The target is a DUF503 domain-containing protein from a Chloroflexota bacterium.

Target sequence: MHIAAAQVSLHIHASSSLKDKRRVVHSVVSKLRNKHSVSAAEVGANDSWRSAKIGISIVSGDMRTADQILERALAFVEQAAPEAEVVGVETDAWTFDDV

Starting minibinder sequence: DDEEEILSENEARLVIAMMVAVLMMLFPEDLGEDGEYPPDVEDEVKEFAAILMKKIASMSKKEAKKLFKELLKKAKKSGDVEEALENMKEILLQ

Folding the sequences together gives this model.
Amino acid sequence: MHIAAAQVSLHIHASSSLKDKRRVVHSVVSKLRNKHSVSAAEVGANDSWRSAKIGISIVSGDMRTADQILERALAFVEQAAPEAEVVGVETDAWTFDDV
Amino acid sequence: DDEEEILSENEARLVIAMMVAVLMMLFPEDLGEDGEYPPDVEDEVKEFAAILMKKIASMSKKEAKKLFKELLKKAKKSGDVEEALENMKEILLQ
Repeated sequence: MHIAAAQVSLHIHASSSLKDKRRVVHSVVSKLRNKHSVSAAEVGANDSWRSAKIGISIVSGDMRTADQILERALAFVEQAAPEAEVVGVETDAWTFDDV
Repeated sequence: DDEEEILSENEARLVIAMMVAVLMMLFPEDLGEDGEYPPDVEDEVKEFAAILMKKIASMSKKEAKKLFKELLKKAKKSGDVEEALENMKEILLQ
């Protein structure tokens, strides 16, 4: 079992409310899930309406496949939200034999 | 060496994302057609994520991997995502 994950930090420069932030984040998350077949969700307890963090993850039996899907998803996020700027990306991958 | 260091907040969030992906892989029948949990299940996932975050925030990566493997074994023995969340929370809240 191979698990690849990323956390993407966004600055949402046009946001004027929590409602604006939720709209932008939901749009990015929905596109990730529909177009890239990844698990995606907003993460963290940040109440700022100008910043958000999105967790992205994929589970595969093949490490190359997991890494390629994650890489494509990250490239997509950079162009999917014209209202938002990617200001940070952290990634990791774990492998568990026979669980 | 970095596996002996205490997880950063960002690293801990990556662990959360990994566990959520595992739950979706193990229990695909609990997801809607759009790949989202129903709202009541999503709330339970968020509660679990908060408990897991609190537990691992003071752990090394090596310790978090051991805990993750234990949680994964519990989830695989569960019948659905709600049972898995309950069983894993029991381990975390000991």

All structures and binding effects described here are predicted by computation rather than measured in a laboratory.

The first step is the binder mutation F68W, whose predicted affinity, set against the starting design, comes out far behind. F68, on helix 3, rests against target I3, W94 and F96, whereas the tryptophan variant cannot be placed reliably on the target. The larger ring may not fit this hydrophobic cluster, and F68 stays.

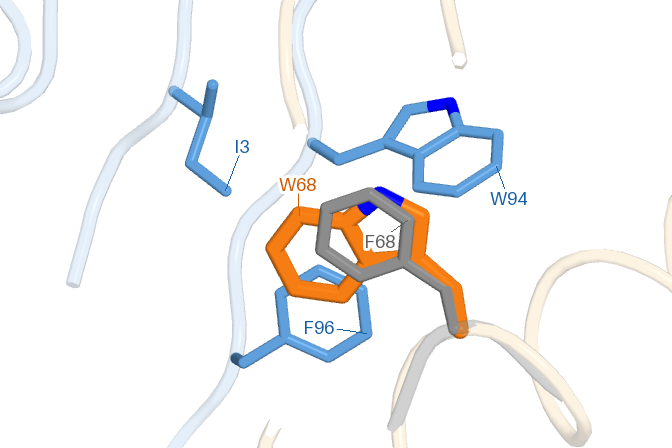
F68W overlaid on the earlier pose beside target I3, W94 and F96, with the old side chain gray, the new one orange and target residues blue. These views use one predicted model apiece and draw its polar contacts as dashes; the text counts only contacts that most of the models share.

If L72I is made, also on helix 3, the binder is predicted to bind better. Leucine touches target M1 and V99; isoleucine keeps both and adds F96. Branching nearer the backbone appears to suit this nonpolar patch, and the variant becomes the running best.

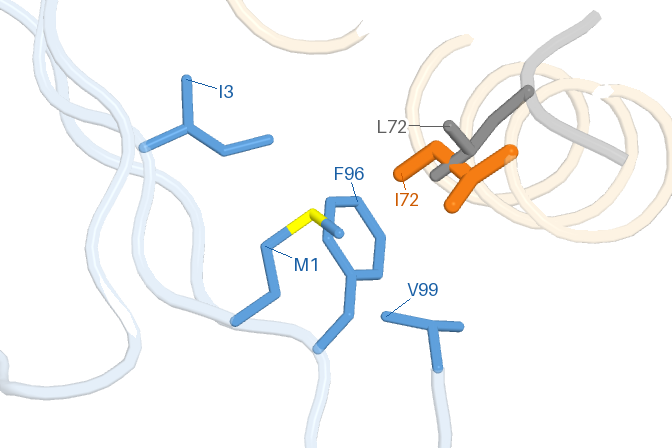
L72I with target M1, I3, F96 and V99.

With the running best as the baseline, M18L sharply lowers predicted affinity. From helix 1, M18 reaches target I3, A5, D92, A93 and W94, but leucine yields no dependable complex. A flexible, unbranched chain probably settles across these strands more easily, and M18 is retained.

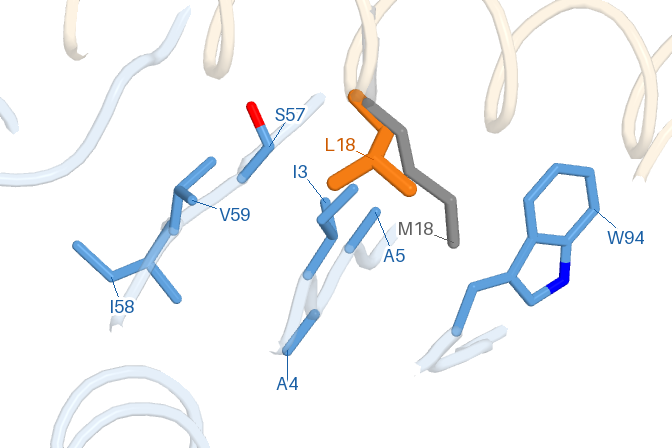
M18L overlaid on the earlier pose, near target I3, A5, S57 and W94.

The computed affinity of the E36D variant comes out about even with the running best. In a binder loop, E36 lies against target R33 and forms a salt bridge with it. The shorter aspartate keeps only the salt bridge, suggesting that the packing adds little. The mutation is not adopted.

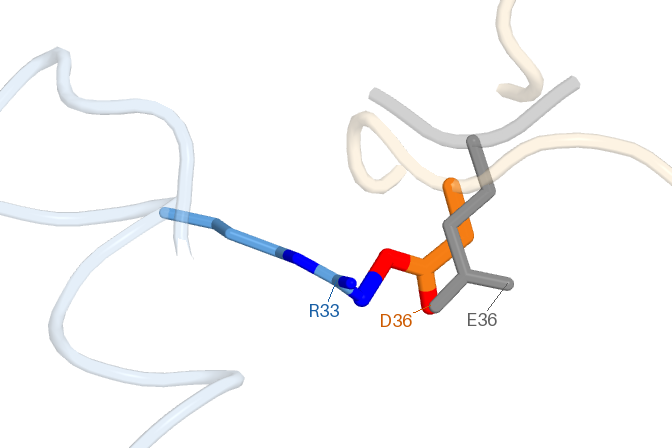
E36D with target R33.

If L14I is made on helix 1, the binder is expected to bind about equally well. The side chain trades target A5, A6 and Q7 for E90, T91 and D92, while binder R13 gains contact with target K53 and binder A17 with target G55. The exchange seems to balance out, and the running best is unchanged.

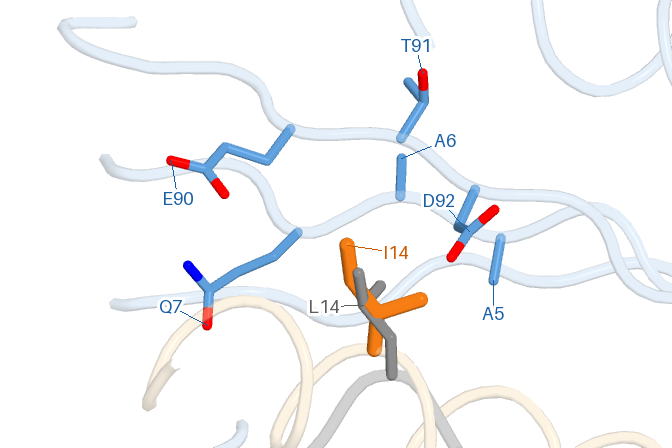
L14I between target A5 to Q7 and E90 to D92.

Relative to the running best, I72P greatly lowers modelled affinity. I72 contacts target M1, F96 and V99, while the proline variant has no trustworthy bound structure. Proline lacks a backbone amide hydrogen and probably distorts helix 3, besides offering less nonpolar surface. I72 remains.

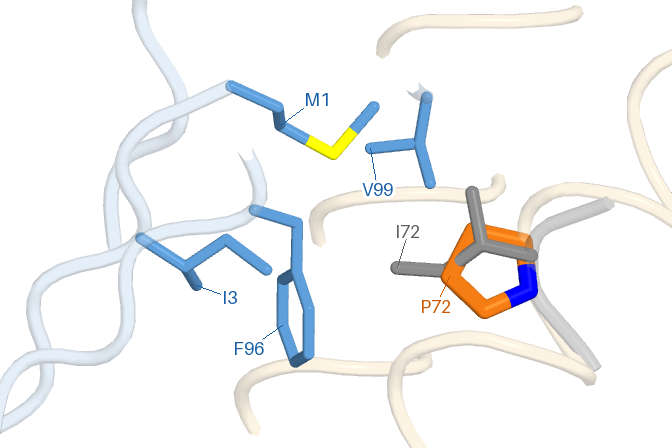
I72P overlaid on the earlier pose, with target M1, F96 and V99.

The predicted affinity of the K65L variant falls far behind the running best. K65, on helix 3, lies against target W94, and with leucine the binding arrangement becomes uncertain. Lysine's long, flexible chain may suit the indole ring while leaving its charge in water. The mutation is discarded.

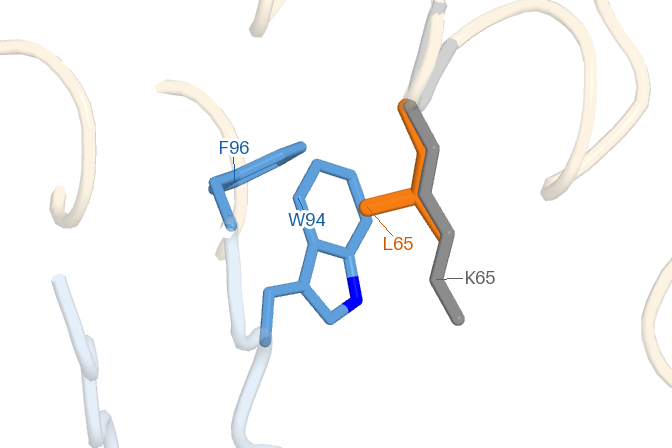
K65L overlaid on the earlier pose, with target W94 and F96.

If R13N is made on helix 1, binding is predicted to improve. Arginine touches target Q7 but brings a positive charge close to target K53. Asparagine hydrogen-bonds to Q7 and contacts target V43 as well. Elsewhere, binder A17 exchanges its backbone hydrogen bond to target S57 for contact with G55, and binder K73 leaves target V99. Relief of repulsion and the new bond plausibly outweigh these losses, and R13N is carried forward.

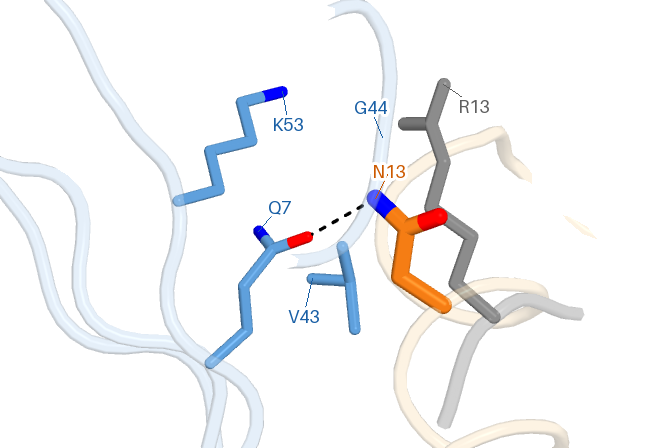
R13N with target Q7, V43, G44 and K53.

Against this new baseline, N10R+M24A+K69R lowers predicted affinity. On helix 1, R10 gains a salt bridge to target E90 but gives up asparagine's hydrogen bonds to target Q7 and K53, and A24 scarcely reaches target S39, where methionine rests. On helix 3, R69 keeps target F96 and the salt bridge to D98 but loses V99. The binder's A17 and K73 recover the contacts lost in the previous step. No single mutation can be blamed, and all are dropped.

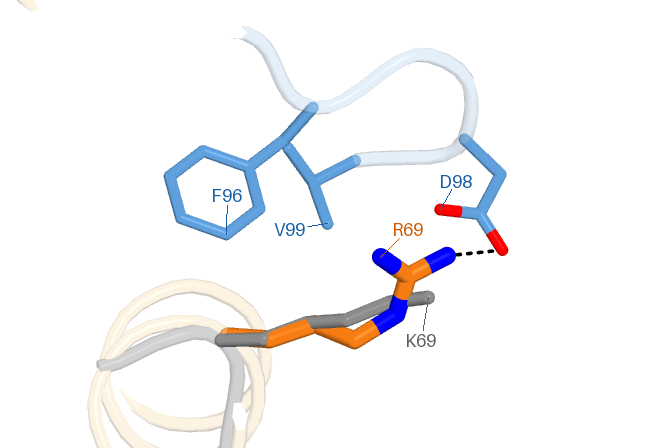
K69R with target F96, D98 and V99.

L14I is tried again, now alongside N13, and its computed affinity comes out ahead of the running best. Isoleucine retains target Q7, E90 and T91 while losing A5 and A6, so the contacts do not explain the gain. Given its earlier neutral result, its value may depend on the neighbouring binder residue 13. It joins the running best.

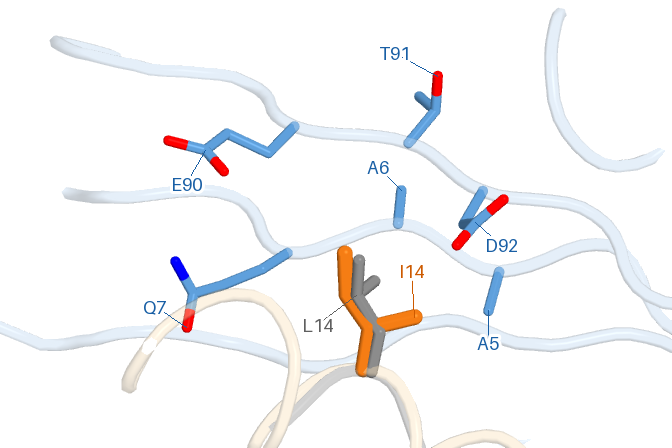
L14I with target A5, A6, Q7, E90, T91 and D92.

If V20R+M24E+E36A is made, the binder is expected to bind better. On helix 1, V20 only grazes target S39, whereas R20 reaches target A41, although its charge sits near R33. E24 preserves methionine's contact with S39 and adds a hydrogen bond. In the loop, A36 largely lets go of target R33. Binder M25 also gains contact with target M1, and binder N13 loses its packing against target Q7. Pairing a carboxylate with the serine hydroxyl is a plausible benefit, but no variant isolates it. All three mutations are kept.

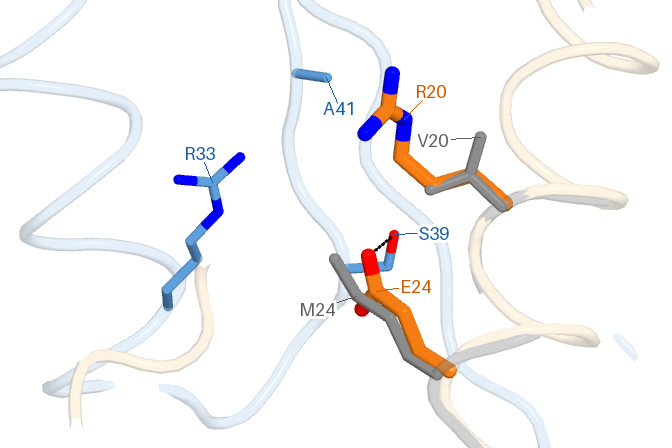
M24E and V20R with target R33, S39 and A41.

With the updated running best as the baseline, K65L lowers predicted affinity. This time the complex can be modelled: leucine keeps target W94 and adds F96, and binder A17 regains its backbone hydrogen bond to target S57. These added contacts do not account for the decline, which may reflect the loss of lysine's charge or flexibility. K65 stays.

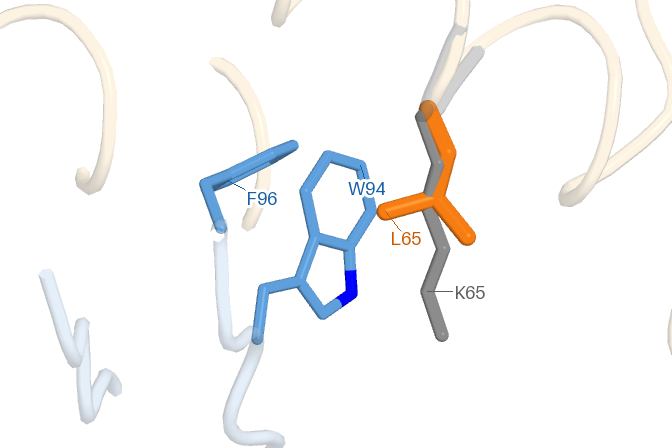
K65L with target W94 and F96.

The modelled affinity of the D34N variant comes out roughly level with the running best. Either side chain in this binder loop only brushes target R33 and N34, so the charge appears to matter little. D34 is left in place.

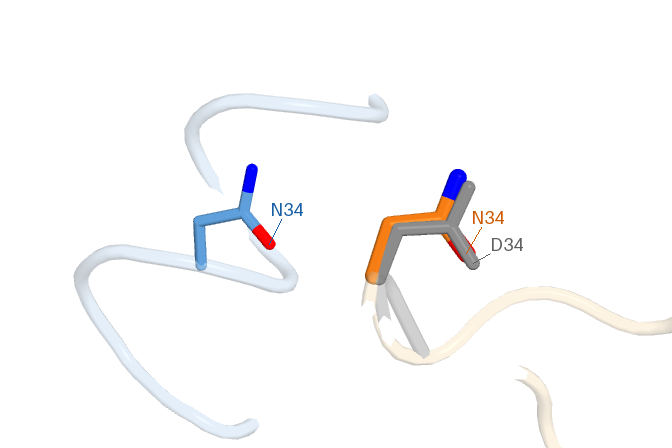
Binder mutation D34N beside the target's N34.

If K65W is made, the binder is predicted to bind worse. Like leucine, tryptophan adds target F96 to the existing W94 contact without benefit. Both hydrophobic replacements fare poorly, which suggests that lysine offers something beyond packing, perhaps favorable solvation. It is again retained.

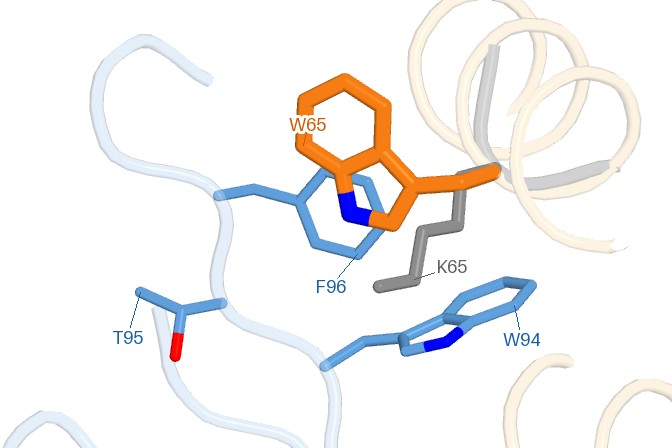
K65W with target W94, T95 and F96.

Compared with the running best, A17E on helix 1 steeply lowers computed affinity. Alanine sits against target G55; glutamate also touches V43 and makes a backbone hydrogen bond to S57. However, binder N10 and N13 both lose their hydrogen bonds to target Q7, and N10 its packing there too. A large, charged group in this close approach probably disturbs the start of the helix. A17 is kept.

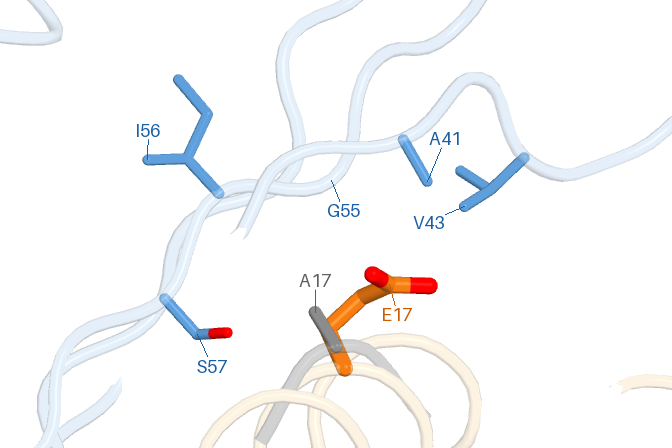
A17E with target A41, V43, G55, I56 and S57.

The predicted affinity of the K73H variant comes out about even with the running best. On helix 3, lysine hardly meets target D98 and V99, while histidine settles against V99. This extra contact at the target's terminus seems to be worth little, and the mutation is not taken up.

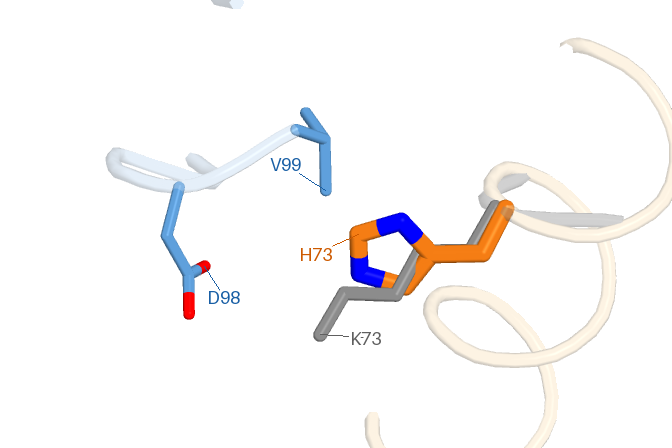
K73H with target D98 and V99.

If A21H+D34Q+A36Y is made, the binder is expected to bind far worse. On helix 1, A21 touches only target S57, whereas histidine hydrogen-bonds to it and spreads onto S39, I58 and V59. In the loop, Q34 has no lasting contact, and Y36, unlike the marginal alanine, lies against target H26 and R33 and hydrogen-bonds to S30. Binder N13 and I14 gain packing, but binder N10 loses its hydrogen bond to target E90, and binder M18 and V22 lose target A93 and I3, respectively. Added bulk may displace helix 1, though the mutations' effects cannot be separated. None is kept.

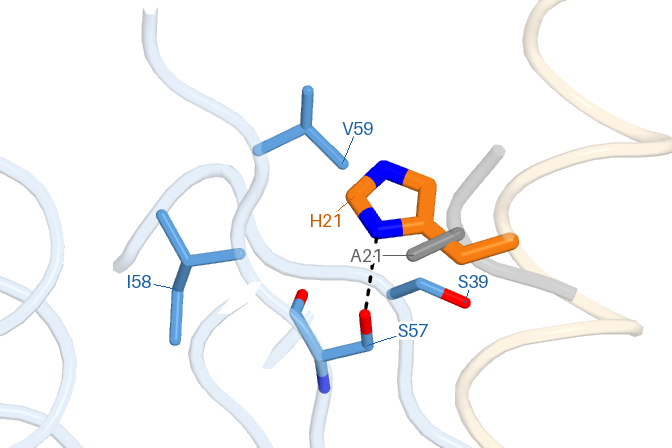
A21H with target S39, S57, I58 and V59.

The overall best design carries R13N+L14I+V20R+M24E+E36A+L72I. It is predicted to bind far better than the starting design, and its interface is modelled with confidence.

Final sequence: DDEEEILSENEANIVIAMMRAVLEMLFPEDLGEDGAYPPDVEDEVKEFAAILMKKIASMSKKEAKKLFKELIKKAKKSGDVEEALENMKEILLQ

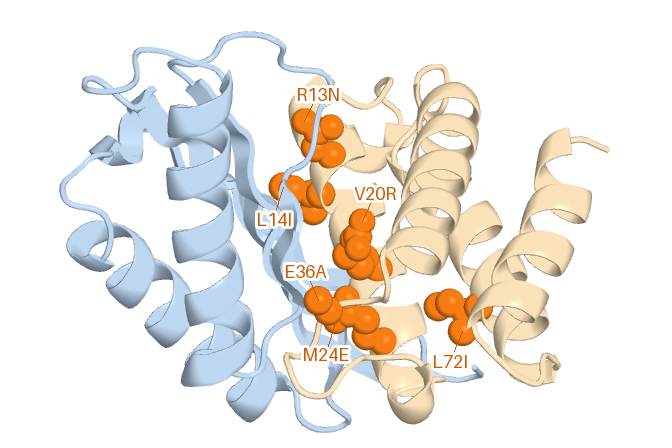
The final complex, with the target pale blue, the binder pale orange and side chains that differ from the start as orange spheres.

For this target, the predictions favor a closely fitted hydrophobic core supplied by binder helices 1 and 3. Flexible M18 spans the target strands around I3, A5 and W94; F68 meets target I3, W94 and F96; and I72 covers target M1, F96 and V99. Beside this core, lysine is preferred to leucine or tryptophan at binder position 65. Binder K61, K69 and K76 make polar contacts with target D92, D98 and the V99 backbone, though their individual worth is untested.

Along helix 1, the predictions favor neutral hydrogen-bonding side chains at positions 10 and 13, facing target Q7, with isoleucine at 14 once N13 is present. Small residues appear to suit position 17, over target G55, and, less certainly, position 21, over target S57. E24, bonded to target S39, is favored in combination with R20 and A36, while positions 34 and 73 tolerate the single mutations tried. The changes to avoid are a larger ring at 68, leucine at 18, proline at 72, a positive charge at 13 near target K53, and bulk where helix 1 runs close to the target's strands, even when it adds contacts.